User: My target is the IrrE N-terminal-like domain-containing protein from Methylophaga, possibly just one domain of it: MDVLLQSLLVWALTLTGYDDPGYLPKIEAVSHETLAIKLCDSDYCTAVAYYDSQTETIFYDNRMDLKTNDGARGFLLHEMVHFLQDKNAEIKPEDMDCQSRIAIEHEAYRVQQFFLKEHQKDTFQIDMAVAVLPSLCAEEGETVK

My starting design is an 82-residue minibinder: MTEAEALRESLDRLARREGGNPELSREAERAVREAKRKKDRFDRAMSLISIFQFIDQRGLAPGPDFIRAVEELIRDIEERER

How does it sit?

Model: Binder helix 3 does most of the work, running from target Arg101 and Leu136 past Met128 to Thr46 and Phe75. Helix 1 covers target Phe124, helix 2 touches target Tyr44, and helix 4 lies by target Ala131. Every structure and outcome here is computed, not measured.

User: Binder Arg13 contacts target Asp122 and Phe124, Ala31 touches Tyr44, and Phe42 rests on Arg101, Ile102 and Glu105. Would R13F, A31I and F42E hurt binding?

Model: Yes, they're predicted to hurt. No reliable pose emerges. Losing the Asp122 salt bridge or putting charge beside greasy target Ile102 could be responsible.

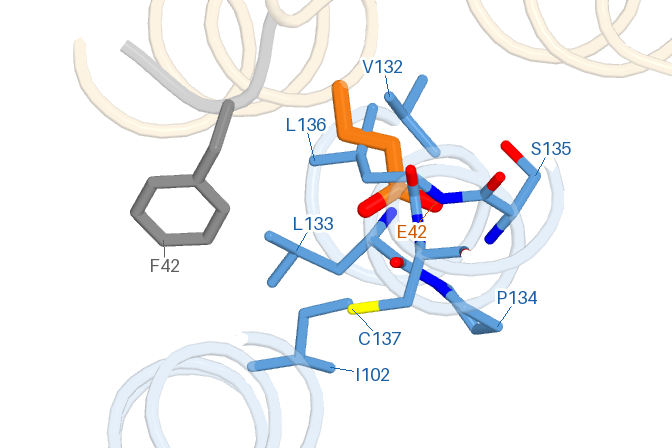
F42E overlaid on the earlier pose near target Ile102 and Leu136, with the old side chain gray, the new orange and target residues blue. Here and below, any dashes link polar atoms that lie close in one sampled model; only those that persist from model to model count as bonds in the text.

User: Binder Glu27 touches target Tyr44, Asp40 pairs with Arg101, and Leu48 grazes Met128. Do E27F, D40L and L48W raise, lower or preserve binding?

Model: They lower predicted binding. The placement is uncertain, so contacts cannot explain why, though tryptophan may be too bulky.

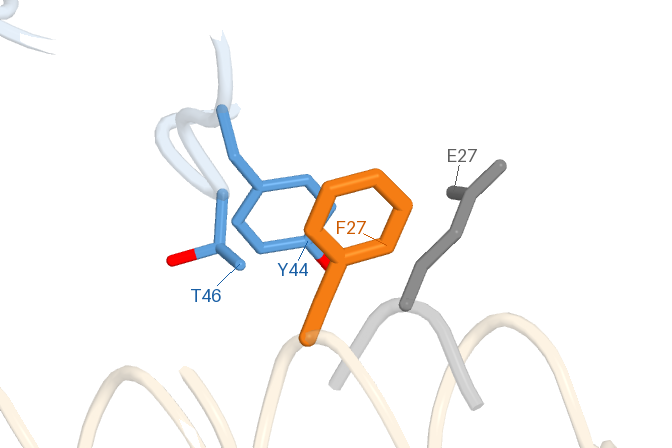
E27F overlaid on the earlier pose beside target Tyr44 and Thr46.

User: Binder Arg30 brushes target Tyr44, while Arg58 pairs with Asp61 but sits near Arg63. What affinity change is expected for R30E with R58F?

Model: A predicted increase, making this mutant the running best. Glu30 packs against target Tyr44, and Phe58 against Arg63 and Met64. Replacing charge repulsion with ring packing probably helps, even though the salt bridges to target Arg101 disappear.

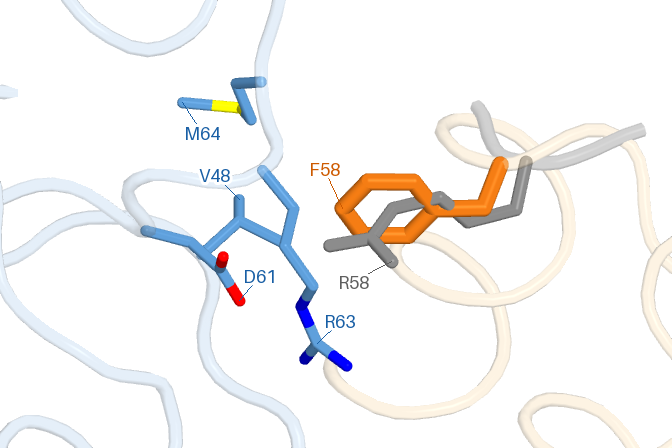
R58F among target Asp61, Arg63 and Met64.

User: Binder Arg17 skims target Phe124, Glu34 meets Ser42 and Tyr44, and Gln53 touches Phe75 and hydrogen-bonds to Tyr109. Do R17S, E34K and Q53D weaken or strengthen binding?

Model: Neither; the prediction is steady, and the running best stays. Ser17 loses contact, Lys34 keeps target Tyr44, and Asp53 keeps Phe75 while bonding to Gln125 instead. Trading one hydrogen bond for another may even out.

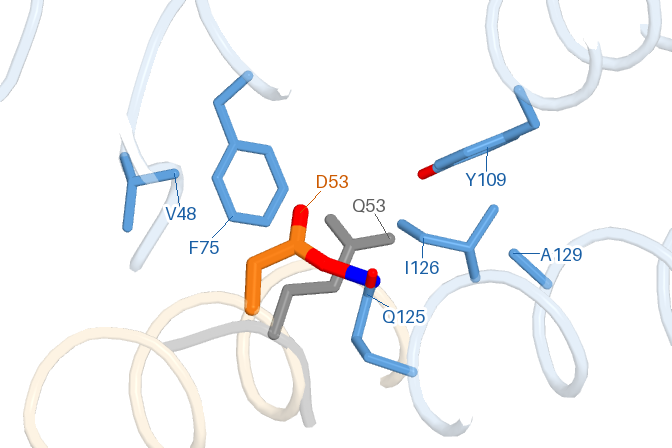
Q53D near target Phe75, Tyr109 and Gln125.

User: Binder Leu7 lies on target Met128 and Val132, Ile51 on Thr46, and Asp56 on Gln125. Would L7K, I51N and D56L hurt?

Model: Yes, badly, by prediction. The model finds no dependable pose. Lysine and asparagine plausibly spoil nonpolar packing, since burying charged or polar groups is costly.

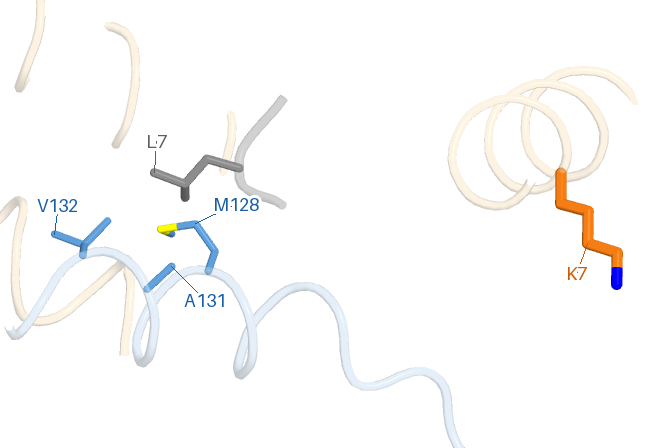
L7K overlaid on the earlier pose by target Met128, Ala131 and Val132.

User: Binder Ser50 hydrogen-bonds to target Thr46 and Ala47, and Gln57 touches Met64 and Ala72. Do S50R and Q57V raise, lower or preserve binding?

Model: They raise it in the model, and both carry forward. Arg50 keeps the backbone bond to target Thr46 and packs against Ala47. Val57 adds target Phe75 and a backbone bond to Asn69. A compact hydrophobe probably suits this mostly nonpolar pocket.

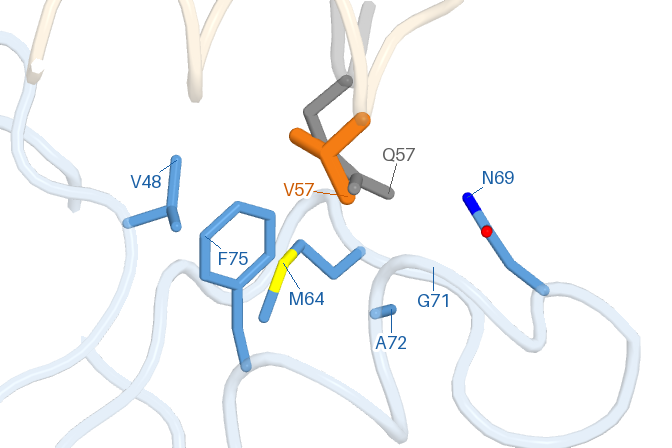
Q57V amid target Met64, Asn69, Ala72 and Phe75.

User: Binder Ser10 and Leu11 both touch target Phe124. What is the expected change for S10V with L11K?

Model: A large predicted decrease. Val10 still meets target Phe124, but Lys11 and binder Leu7 both lose it. Helix 1 likely needs its greasy face intact.

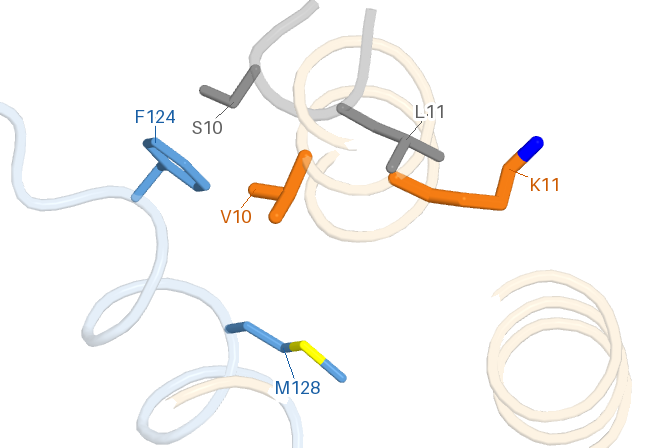
S10V and L11K beside target Phe124 and Met128.

User: Binder Ala45 touches target Leu136, and Gln53 contacts Phe75 and Tyr109. Do A45M and Q53W weaken or strengthen binding?

Model: They weaken predicted binding sharply. Met45 meets target Val132 instead, and Trp53 packs against Val48, Phe75 and Tyr109 without the hydrogen bond. Binder Val70 leaves target Met128, so the added bulk may disturb the fit.

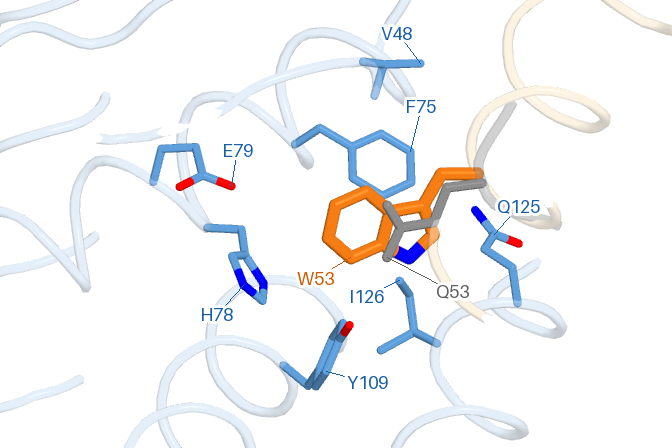
Q53W among target Val48, Phe75 and Tyr109.

User: Binder Val57 contacts target Met64, Asn69, Ala72 and Phe75, and Ile77 touches Ala131. Would V57A and I77L hurt?

Model: Yes, a loss is predicted. Leu77 keeps target Ala131, but Ala57 retains only Phe75, suggesting that alanine underfills the pocket.

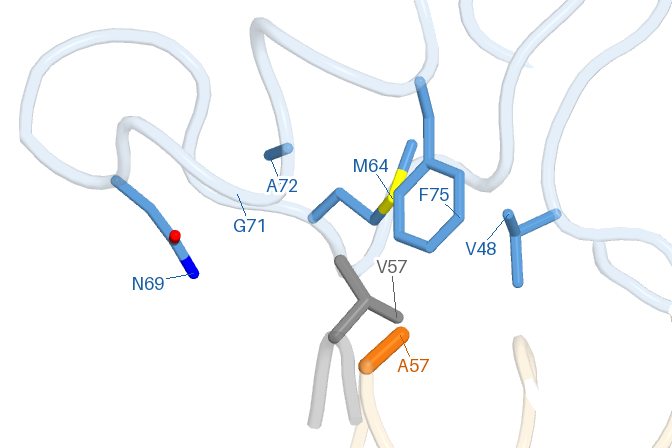
V57A near target Met64, Ala72 and Phe75.

User: Binder Ala6 has no lasting contact, Phe42 now touches target Leu136, and Gln53 still meets Phe75 and Tyr109. Do A6L, F42Y and Q53L raise, lower or preserve binding?

Model: They raise predicted binding, giving a new running best with a shifted pose. Leu6 reaches target Phe124, Tyr42 adds Cys98, Arg101 and Ile102, and Leu53 adds Gln125 and Ile126. Broader packing probably helps, though the credit cannot be divided.

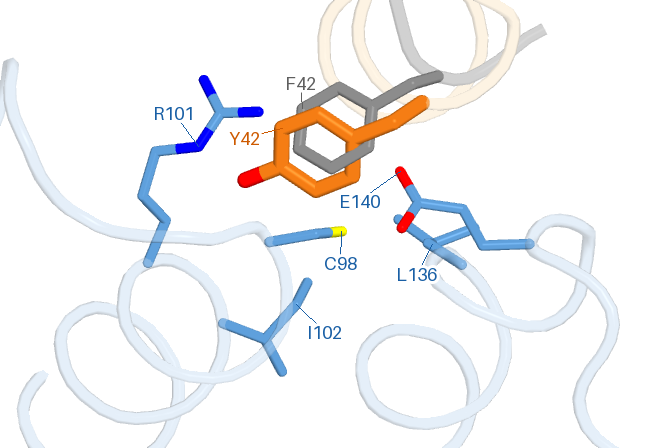
F42Y against target Cys98, Arg101, Ile102 and Leu136.

User: Binder Ser10 contacts target Phe124, Gln125 and Met128; Leu53 meets Phe75, Tyr109, Gln125 and Ile126; Phe58 covers Asp61, Arg63 and Met64. What change is expected for S10G, L53Q and F58M?

Model: A steep computed decrease. Gly10 hardly reaches the target, Gln53 regains the Tyr109 hydrogen bond but loses Gln125 and Ile126, and Met58 loses Met64. That bond seemingly cannot repay the missing packing.

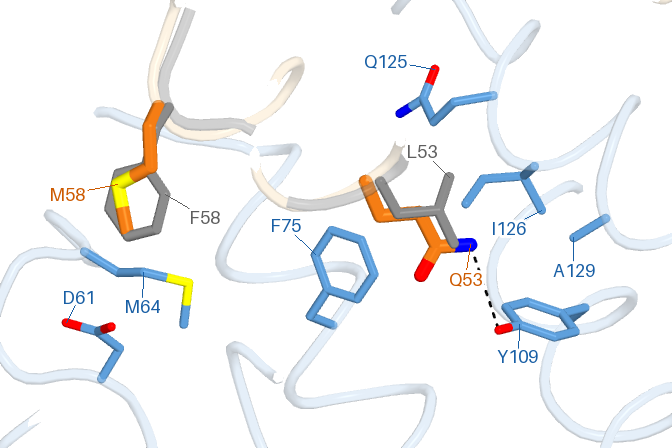
L53Q and F58M with target Asp61, Met64, Phe75 and Tyr109.

User: Binder Ile49 rests on target Ala129, and Phe58 on Asp61, Arg63 and Met64. Do I49Y and F58Y weaken or strengthen binding?

Model: They weaken it greatly in the model. Tyr49 meets target Met128 and Val132 instead, while Tyr58 hydrogen-bonds to Asp61 and keeps Met64 but leaves Arg63. Binder residues 42, 45 and 53 also lose contacts, so the bigger side chains may unseat helix 3.

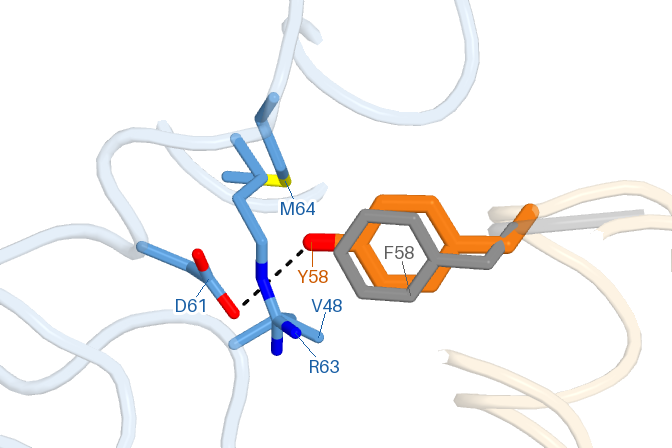
F58Y beside target Asp61, Arg63 and Met64.

User: Binder Leu24 touches target Arg63, Arg41 grazes Glu139, and Ala45 meets Leu136. Would L24A, R41H and A45V hurt?

Model: No, they're predicted to help, and all join the running best. Ala24 nearly lets go of target Arg63, but His41 hydrogen-bonds to Glu139 and packs on Leu136, as Val45 does. A snugger fit around that leucine may explain the gain.

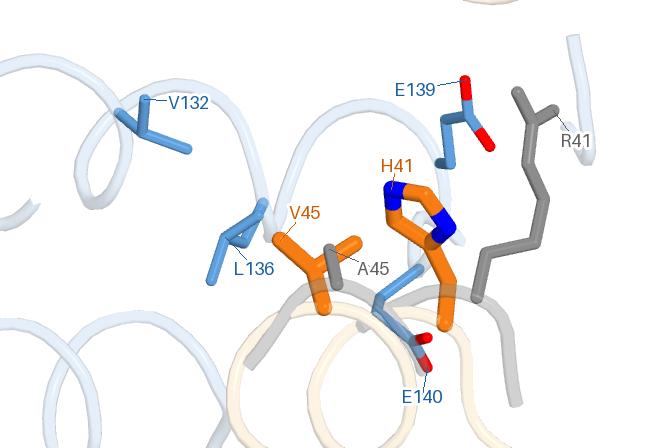
R41H and A45V by target Leu136 and Glu139.

User: Binder Arg33 has no stable contact, Glu34 bonds to target Ser42 and touches Tyr44, and Asp56 meets Gln125. Do R33W, E34A and D56E raise, lower or preserve binding?

Model: They preserve predicted binding and aren't kept. Trp33 stays clear, Ala34 retains only target Tyr44, and Glu56 keeps Gln125 while nearing like-charged Asp122. The bond to target Ser42 looks dispensable.

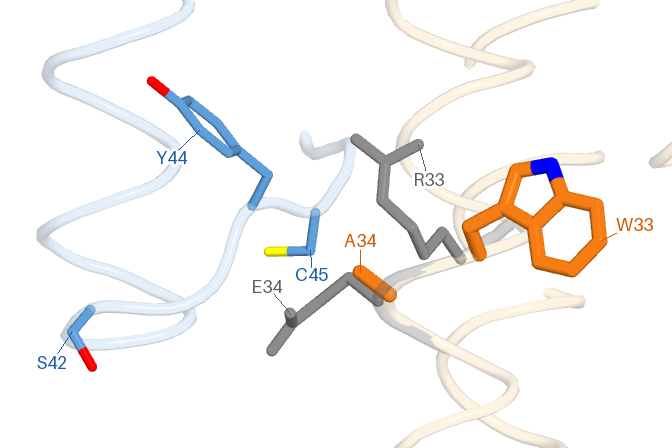
E34A and R33W near target Ser42 and Tyr44.

User: Binder Ser10 packs on target Phe124 and Met128, with a backbone bond to Gln125; Asn21 has no regular partner. What change is expected for S10G with N21L?

Model: A predicted decrease. Gly10 keeps only the backbone bond, and Leu21 just brushes target Arg63. Glycine likely costs both packing and helix stability.

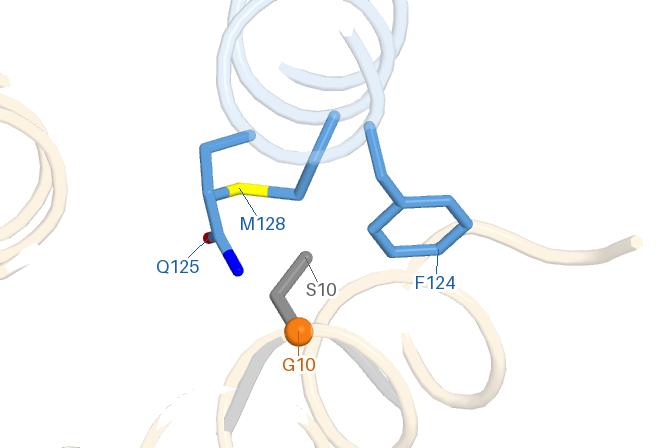
S10G beside target Phe124, Gln125 and Met128.

User: Binder Ser10 has those same contacts, Glu34 meets target Ser42 and Tyr44, and Phe52 rests on Met128. Do S10Y, E34L and F52V weaken or strengthen binding?

Model: They weaken modelled binding severely. Tyr10 keeps its packing but loses the bond to target Gln125, Leu34 holds only Tyr44, and Val52 stays on Met128. Since position 34 tolerates lysine and alanine, crowding at 10 or lost bulk at 52 seems the likelier cause.

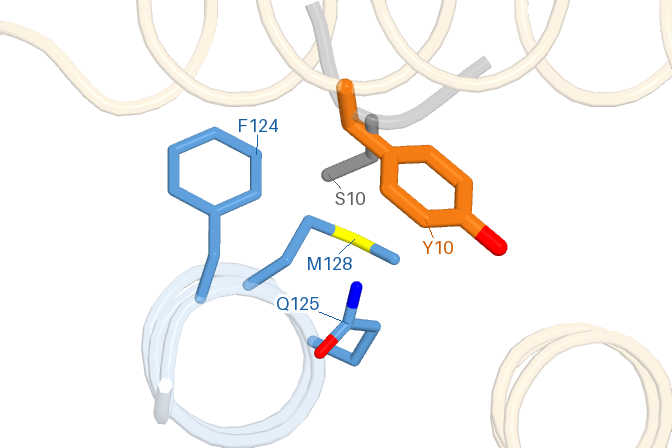
S10Y against target Phe124, Gln125 and Met128.

User: Which design comes out best overall?

Model: The one carrying A6L, L24A, R30E, R41H, F42Y, A45V, S50R, Q53L, Q57V and R58F: MTEAELLRESLDRLARREGGNPEASREAEEAVREAKRKKDHYDRVMSLIRIFLFIDVFGLAPGPDFIRAVEELIRDIEERER

It is predicted to bind far better than the start, with a confidently modelled interface.

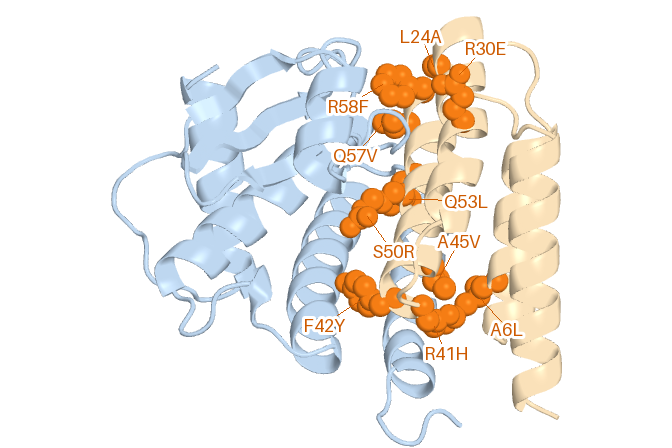
The final complex, target pale blue and binder pale orange, with changed side chains as orange spheres.

User: What does this target want from a binder?

Model: The predictions favor closely fitted, mostly nonpolar packing along binder helix 3: His41 and Val45 at target Leu136, Tyr42 at Arg101 and Ile102, Ile49 at Ala129, Phe52 at Met128, Leu53 and Val57 at Phe75, and Phe58 at Arg63 and Met64. On helix 1, they favor leucines at 6, 7 and 11 and a small serine at 10, around target Phe124 and Met128. Binder positions 17, 33 and 34 appear more forgiving.

They disfavor charge at binder positions 7, 11 and 42, large side chains at 45, 49 and 53, alanine at 57, and replacing Ser10 or Phe58. Each substitution comes with others, so these preferences remain inferences.